Biochemist: The target is exosporium protein C from Paenibacillus: MVVNLLAATSSIPSRTAGGILPISVPITPQVAVLASANLTLPMDSPLDNRVELNATIGIAAIQNIPQVIFRLYRDGTPIFSSRQGLQNAAEQFYVIRLITADFNVPPGAHIYSLSVEVTGQNQPAAVAGPITLSALAFGPVSN

The starting antibody Fv is: VH: QVQLKESGPGLVAPSQSLSITCTVSGFSLTDFTVNWVRQPPGKGLEWLGMINMEGDTAYNSALKSRLSISKDNSKSQVFLKMNSLHTDDTARYYCARDNLLGFAYWGQGTTLTVSS VL: DIQMTQSPASLSASVGETVTITCRASGNIDNQLAWYQQKQGKSPQLLVYYVNNLADGVPSRFSGSGSGTQYSLKINSLQPEDFGSYYCQHNYIVPYTFGGGTKLEIK

Predicted structure:
Amino acid sequence: MVVNLLAATSSIPSRTAGGILPISVPITPQVAVLASANLTLPMDSPLDNRVELNATIGIAAIQNIPQVIFRLYRDGTPIFSSRQGLQNAAEQFYVIRLITADFNVPPGAHIYSLSVEVTGQNQPAAVAGPITLSALAFGPVSN
Amino acid sequence: QVQLKESGPGLVAPSQSLSITCTVSGFSLTDFTVNWVRQPPGKGLEWLGMINMEGDTAYNSALKSRLSISKDNSKSQVFLKMNSLHTDDTARYYCARDNLLGFAYWGQGTTLTVSS
Amino acid sequence: DIQMTQSPASLSASVGETVTITCRASGNIDNQLAWYQQKQGKSPQLLVYYVNNLADGVPSRFSGSGSGTQYSLKINSLQPEDFGSYYCQHNYIVPYTFGGGTKLEIK
Repeated sequence: MVVNLLAATSSIPSRTAGGILPISVPITPQVAVLASANLTLPMDSPLDNRVELNATIGIAAIQNIPQVIFRLYRDGTPIFSSRQGLQNAAEQFYVIRLITADFNVPPGAHIYSLSVEVTGQNQPAAVAGPITLSALAFGPVSN
Repeated sequence: QVQLKESGPGLVAPSQSLSITCTVSGFSLTDFTVNWVRQPPGKGLEWLGMINMEGDTAYNSALKSRLSISKDNSKSQVFLKMNSLHTDDTARYYCARDNLLGFAYWGQGTTLTVSS
Repeated sequence: DIQMTQSPASLSASVGETVTITCRASGNIDNQLAWYQQKQGKSPQLLVYYVNNLADGVPSRFSGSGSGTQYSLKINSLQPEDFGSYYCQHNYIVPYTFGGGTKLEIK
């Protein structure tokens, strides 16, 4: 199927592991917002569209075996979530990839956001990078 | 349309307990966090706590020992319970939907008077 | 806990004037700051989120700015419907505290 690229955006708060001050992962229901990216769809965008989302998060278990939840949002509305268990010790450091699509996005300006939270008590985790978030909007080729 | 509506007892004696219900429509409680905020007469806004999609809660530390937030997803209701009421708890109580970026939708609020 | 110090506590201004309300955080809030308007007897309404983004339906005469621990709400060319109370709030770390409020009165 032939498609048009309608718009693209990225937010790259960190390109490298250990390249930022670690962000302590808060205990649910508090979240930490890791990245936000502005995507503007042209006003003539077809409603039959999709926005493909990709995120990369470097995260570490600090103690015990944390379980973390990552969430993606359009304009503050949750559209995707995932859960990841982390091991301490030799398997302490993880690179998490989130890949999903958002559909039928209205024309105009939008903010896509990425958050993280940890479940359980005494299960500390920290984000030390990389942190990337990208969004690519595609629509059908017009007649 | 997103709507929230608080209902409660109106008047309660000191030392008793409060239960306020927030009934929501136009969205699912499995998709959004709901916050509770109060406002004493003539005073500012005070955040009380929240309950997220999965039912996890966080509370204002000053009130944590007396507060409990719960929900019933099938009834589209969020509950605020507060024990050991004082006259200082007299306020208008609001529920609000969190859209990650701020509280975009608020109920009209319900007034609680704590009076002996 | 992060405290939000809002100033001034009250403000008198005429229609057509420009006013600025400030909000100071006691610690890092990573630009997670919102502004609310509350008219007498009504629920608060979100005006600005994430420092400088206008909520839907908010007139362009409102603008937010700031970074670090210092933030401002600016209202250009005041209209009669703009009087009421204004609150800032952070949502960075629990508790999600509000500023003490600014009562805007029209002369």

Structural biologist: Every structure and binding outcome here is predicted rather than measured.

Biochemist: Numbering runs sequentially along each chain, with H: for heavy, L: for light and no prefix for the target. H:Asp56 hydrogen-bonds to Thr28 and rests against it and Pro29. Is H:D56L worse at binding than the starting design?

Structural biologist: Yes, it is predicted to be far worse, so aspartate stays. No reliable binding pose emerges; leucine probably suits this partly polar spot poorly.

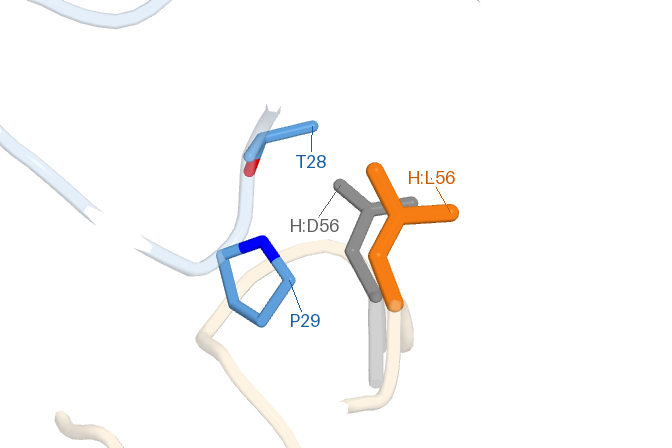
H:D56L beside Thr28 and Pro29, with the old side chain gray, the new one orange and target residues blue. These views use one predicted model apiece and draw its polar contacts as dashes; some don't hold up in repeat predictions, and the text doesn't count them.

Biochemist: H:Leu100, in CDR-H3, nestles against Val33, Tyr73 and Gly76. Does H:L100Q enhance binding?

Structural biologist: No, it sharply reduces predicted binding. The antibody cannot be placed with confidence, perhaps because a polar amide is a poor partner for this hydrophobic patch.

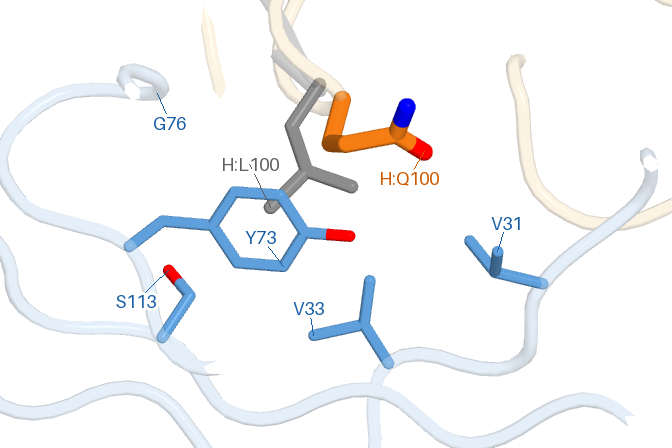
H:L100Q with target residues including Val33, Tyr73 and Gly76.

Biochemist: Describe the change in predicted affinity when H:L100T replaces that same leucine.

Structural biologist: It falls, though less steeply, so leucine stays. Threonine keeps Tyr73 and hydrogen-bonds to the Gly76 backbone, but loses Val33. Both substitutions suggest that hydrophobic packing matters most here.

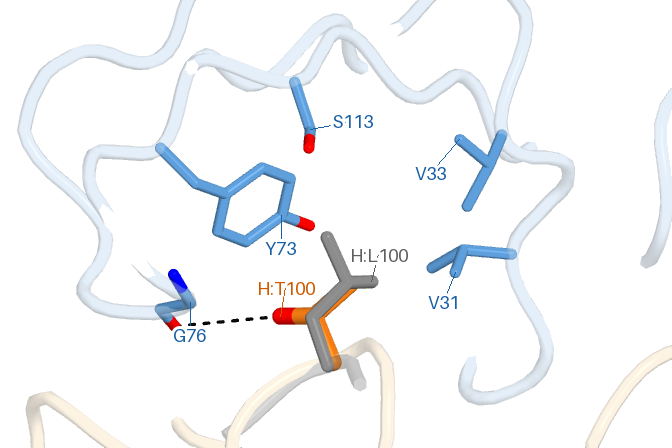
H:L100T among Val33, Tyr73 and Gly76.

Biochemist: L:Ile93, in CDR-L3, lies against Gln30. Where does L:I93T land relative to the best design so far?

Structural biologist: Above it in predicted binding, so the mutation is kept. Threonine only grazes Gln30. Contacts don't explain the gain, though a smaller, polar residue may suit these surroundings.

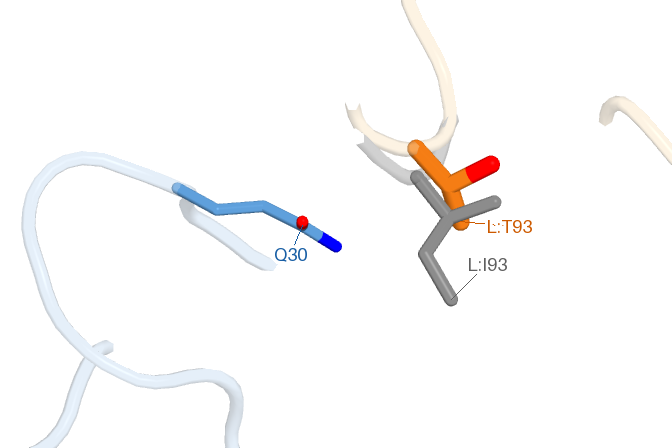
L:I93T beside Gln30.

Biochemist: L:Val94 leans on Gln30 and hydrogen-bonds to it through its own backbone. Does adding L:V94G give better affinity?

Structural biologist: Yes, better predicted affinity, and it too carries forward. The backbone bond survives while the interface shifts. H:Leu101 reaches Val33, L:Asp30 meets Ile23, and L:Gln32 hydrogen-bonds to the Val31 backbone. Meanwhile H:Phe32 leaves Pro78, and H:Asn52 and H:Asp56 lose their hydrogen bonds to Thr28. Removing the side chain may let the antibody settle into a better fit.

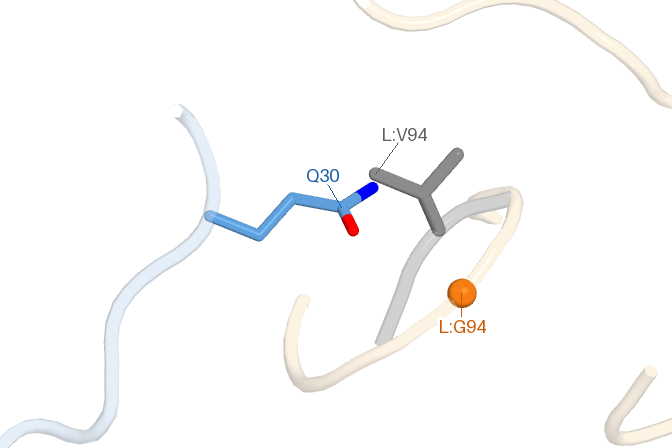
L:V94G near Gln30, with the preceding binder overlaid on the variant's pose.

Biochemist: H:Leu101 now touches Val33. Is H:L101N worse than the best design so far?

Structural biologist: No, predicted binding is about equivalent, and leucine remains. Asparagine hardly reaches Val33, suggesting that this contact matters less than those of H:Leu100.

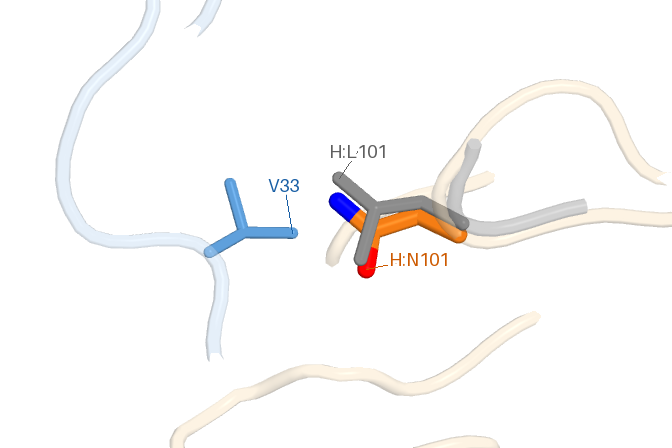
H:L101N beside Val33.

Biochemist: H:Thr57, in CDR-H2, only brushes Pro29. Does H:T57A enhance binding?

Structural biologist: No, modelled binding drops steeply, so threonine stays. Alanine brushes Pro29 too, leaving the loss unexplained by contacts. Threonine's branched side chain might support the loop's shape.

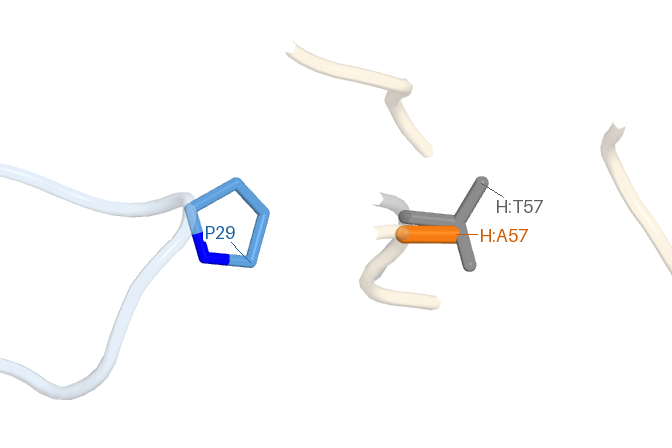
H:T57A near Pro29.

Biochemist: H:Asn52, in the same loop, sits against Pro29. How does predicted affinity change with H:N52G?

Structural biologist: It holds roughly steady, and the mutation is not kept. Glycine scarcely touches Pro29, H:Asp56 and H:Ala58 lose their packing there, and L:Asp30 leaves Ile23. H:Phe32 regains Pro78, which may partly compensate.

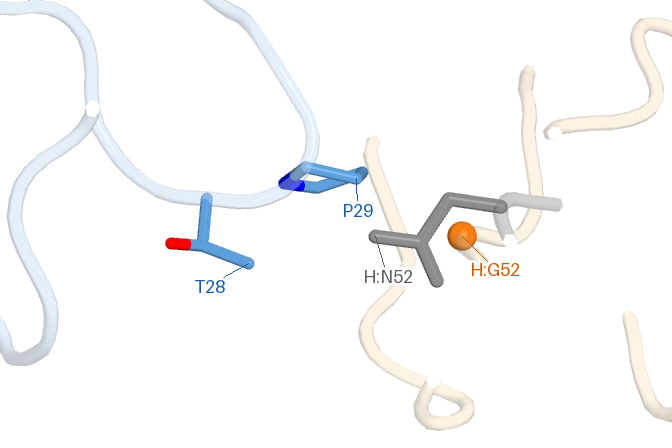
H:N52G with Thr28 and Pro29.

Biochemist: L:Gly94 holds Gln30 through a backbone hydrogen bond. Where does L:G94Q land against the best design so far?

Structural biologist: Far below it in the predictions, so glycine stays. There is no trustworthy pose to inspect. Since glycine beats valine and the longer glutamine fares badly, space here is probably tight.

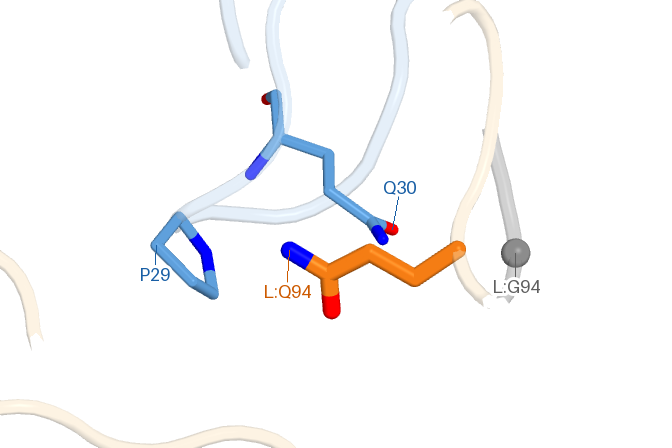
L:G94Q overlaid on the earlier design's pose, near Pro29 and Gln30.

Biochemist: H:Asn99, in CDR-H3, just skims Gly76. Does H:N99Q give better affinity?

Structural biologist: No, computed affinity is about equal, so asparagine remains. The longer glutamine hydrogen-bonds to the Asp75 backbone, but that may merely replace a bond to water.

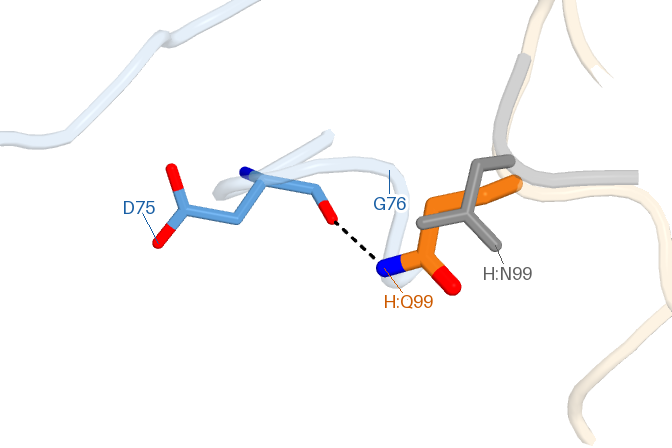
H:N99Q with Asp75 and Gly76.

Biochemist: L:Asn91, in CDR-L3, has only marginal contact with Val31. Is this round's mutation, L:N91Y, worse for binding?

Structural biologist: Yes, far worse by prediction, and it is dropped. Tyrosine makes no closer contact with Val31, while neighbouring L:Tyr92 loses its packing against Pro26. The bulky ring may disturb the loop.

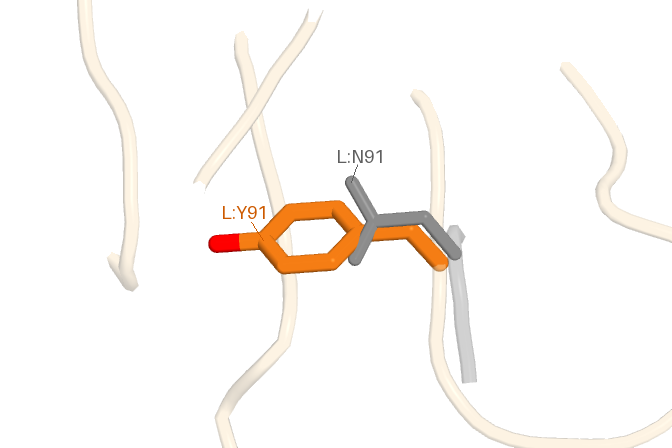
Close-up of L:N91Y, with no target residue near enough to draw.

Biochemist: H:Met50, in CDR-H2, presses against Pro29. Does H:M50R enhance binding?

Structural biologist: No, it greatly reduces predicted binding, so methionine stays. No dependable pose appears. Arginine probably brings a long, charged side chain to a place where proline's ring favors a nonpolar partner.

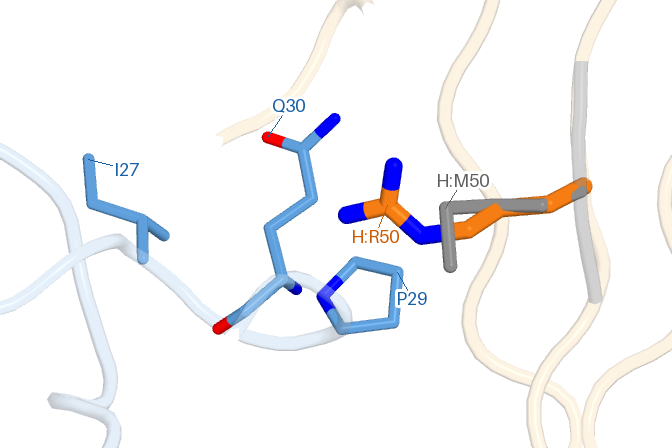
H:M50R overlaid on the earlier design's pose, near Ile27, Pro29 and Gln30.

Biochemist: L:Tyr92 currently lies against Pro26 and Ala32 and hydrogen-bonds to the Ser24 backbone. What happens to predicted affinity with L:Y92D?

Structural biologist: It falls sharply, so tyrosine stays. Aspartate loses those contacts and merely grazes Val31. The links from H:Leu101 to Val33, L:Asp30 to Ile23 and L:Gln32 to Val31 also go. New packing of H:Ala58 with Gln30, H:Leu101 with Ile111 and L:Tyr50 with Ser36 fails to compensate. Tyrosine's broad ring and reach probably anchor this loop.

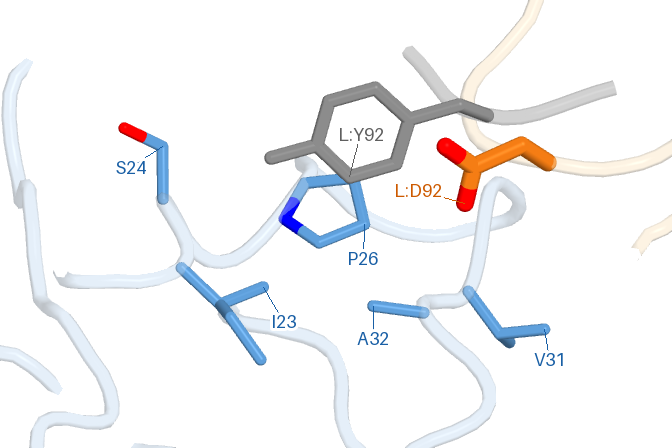
L:Y92D with target residues including Ser24, Pro26, Val31 and Ala32.

Biochemist: L:Pro95, also in CDR-L3, lightly touches Gln30. Where does L:P95L land?

Structural biologist: Far below the best design so far in predicted binding, so proline stays. Leucine touches Gln30 just as lightly. However, L:Tyr92 and L:Gln32 lose their hydrogen bonds to Ser24 and Val31, and L:Asp30 leaves Ile23, while H:Phe32 gains Pro78 and L:Tyr50 gains Ser36. Proline's rigidity likely positions the surrounding residues.

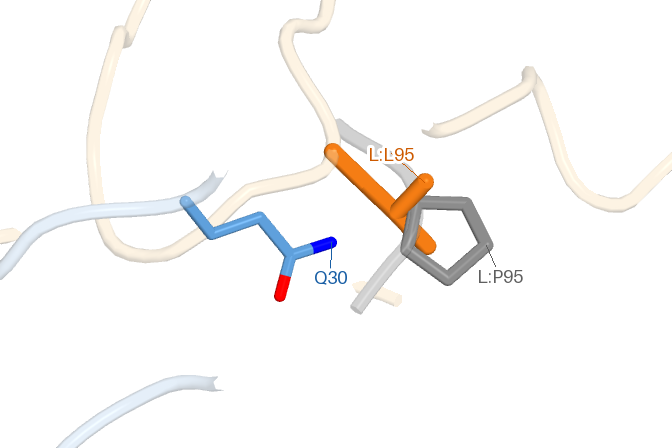
L:P95L beside Gln30.

Biochemist: L:Asp30, in CDR-L1, rests on Ile23. Does L:D30N give better affinity than the best design so far?

Structural biologist: Yes, better predicted affinity, and the mutation is kept. Asparagine trades the Ile23 contact for a hydrogen bond to the Val33 backbone. Unlike aspartate, its side chain is neutral and can donate hydrogen bonds, which probably suits backbone flanked by hydrophobic groups.

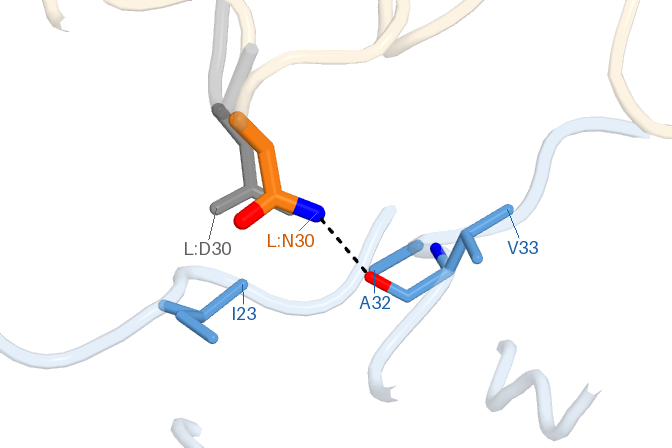
L:D30N with Ile23, Ala32 and Val33.

Biochemist: Which design comes out best overall?

Structural biologist: The one carrying L:I93T, L:V94G and L:D30N, with a confidently modelled interface and far better predicted binding than the start. Its sequence is: VH: QVQLKESGPGLVAPSQSLSITCTVSGFSLTDFTVNWVRQPPGKGLEWLGMINMEGDTAYNSALKSRLSISKDNSKSQVFLKMNSLHTDDTARYYCARDNLLGFAYWGQGTTLTVSS VL: DIQMTQSPASLSASVGETVTITCRASGNINNQLAWYQQKQGKSPQLLVYYVNNLADGVPSRFSGSGSGTQYSLKINSLQPEDFGSYYCQHNYTGPYTFGGGTKLEIK

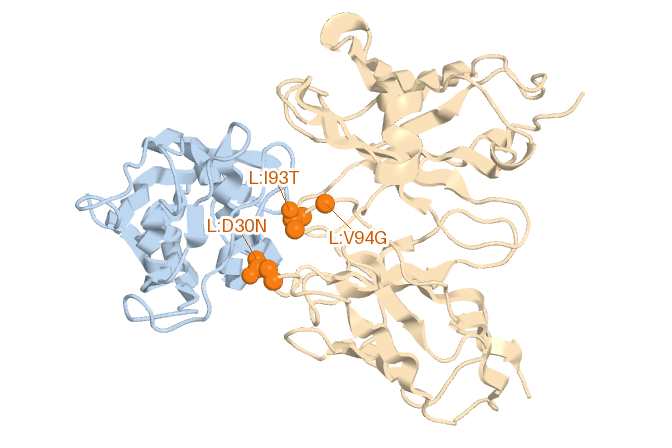
The whole final complex, with the target pale blue, the binder pale orange and side chains that differ from the start as orange spheres.

Biochemist: What does this target want from a binder?

Structural biologist: The predictions favor nonpolar packing combined with hydrogen bonds to the target's backbone. Keep hydrophobic H:Met50 on Pro29, H:Leu100 on Val33 and Tyr73, and aromatic L:Tyr92 across Pro26 and Ala32. Beside Thr28, H:Asp56 is preferred to leucine. H:Glu54 forms a salt bridge with Arg71, though no round tests it.

On the light chain, the neutral amides L:Asn30 and L:Gln32, the latter also untested, bond to the backbone around Val33. Small residues are favored in CDR-L3, where L:Thr93 ends up against Pro26 and L:Gly94 bonds to Gln30.

The predictions argue against polar or charged replacements at the main nonpolar anchors, and against added bulk at L:Asn91 or L:Gly94. They also favor keeping H:Thr57 and L:Pro95, which hardly touch the target but may hold the binding loops in shape.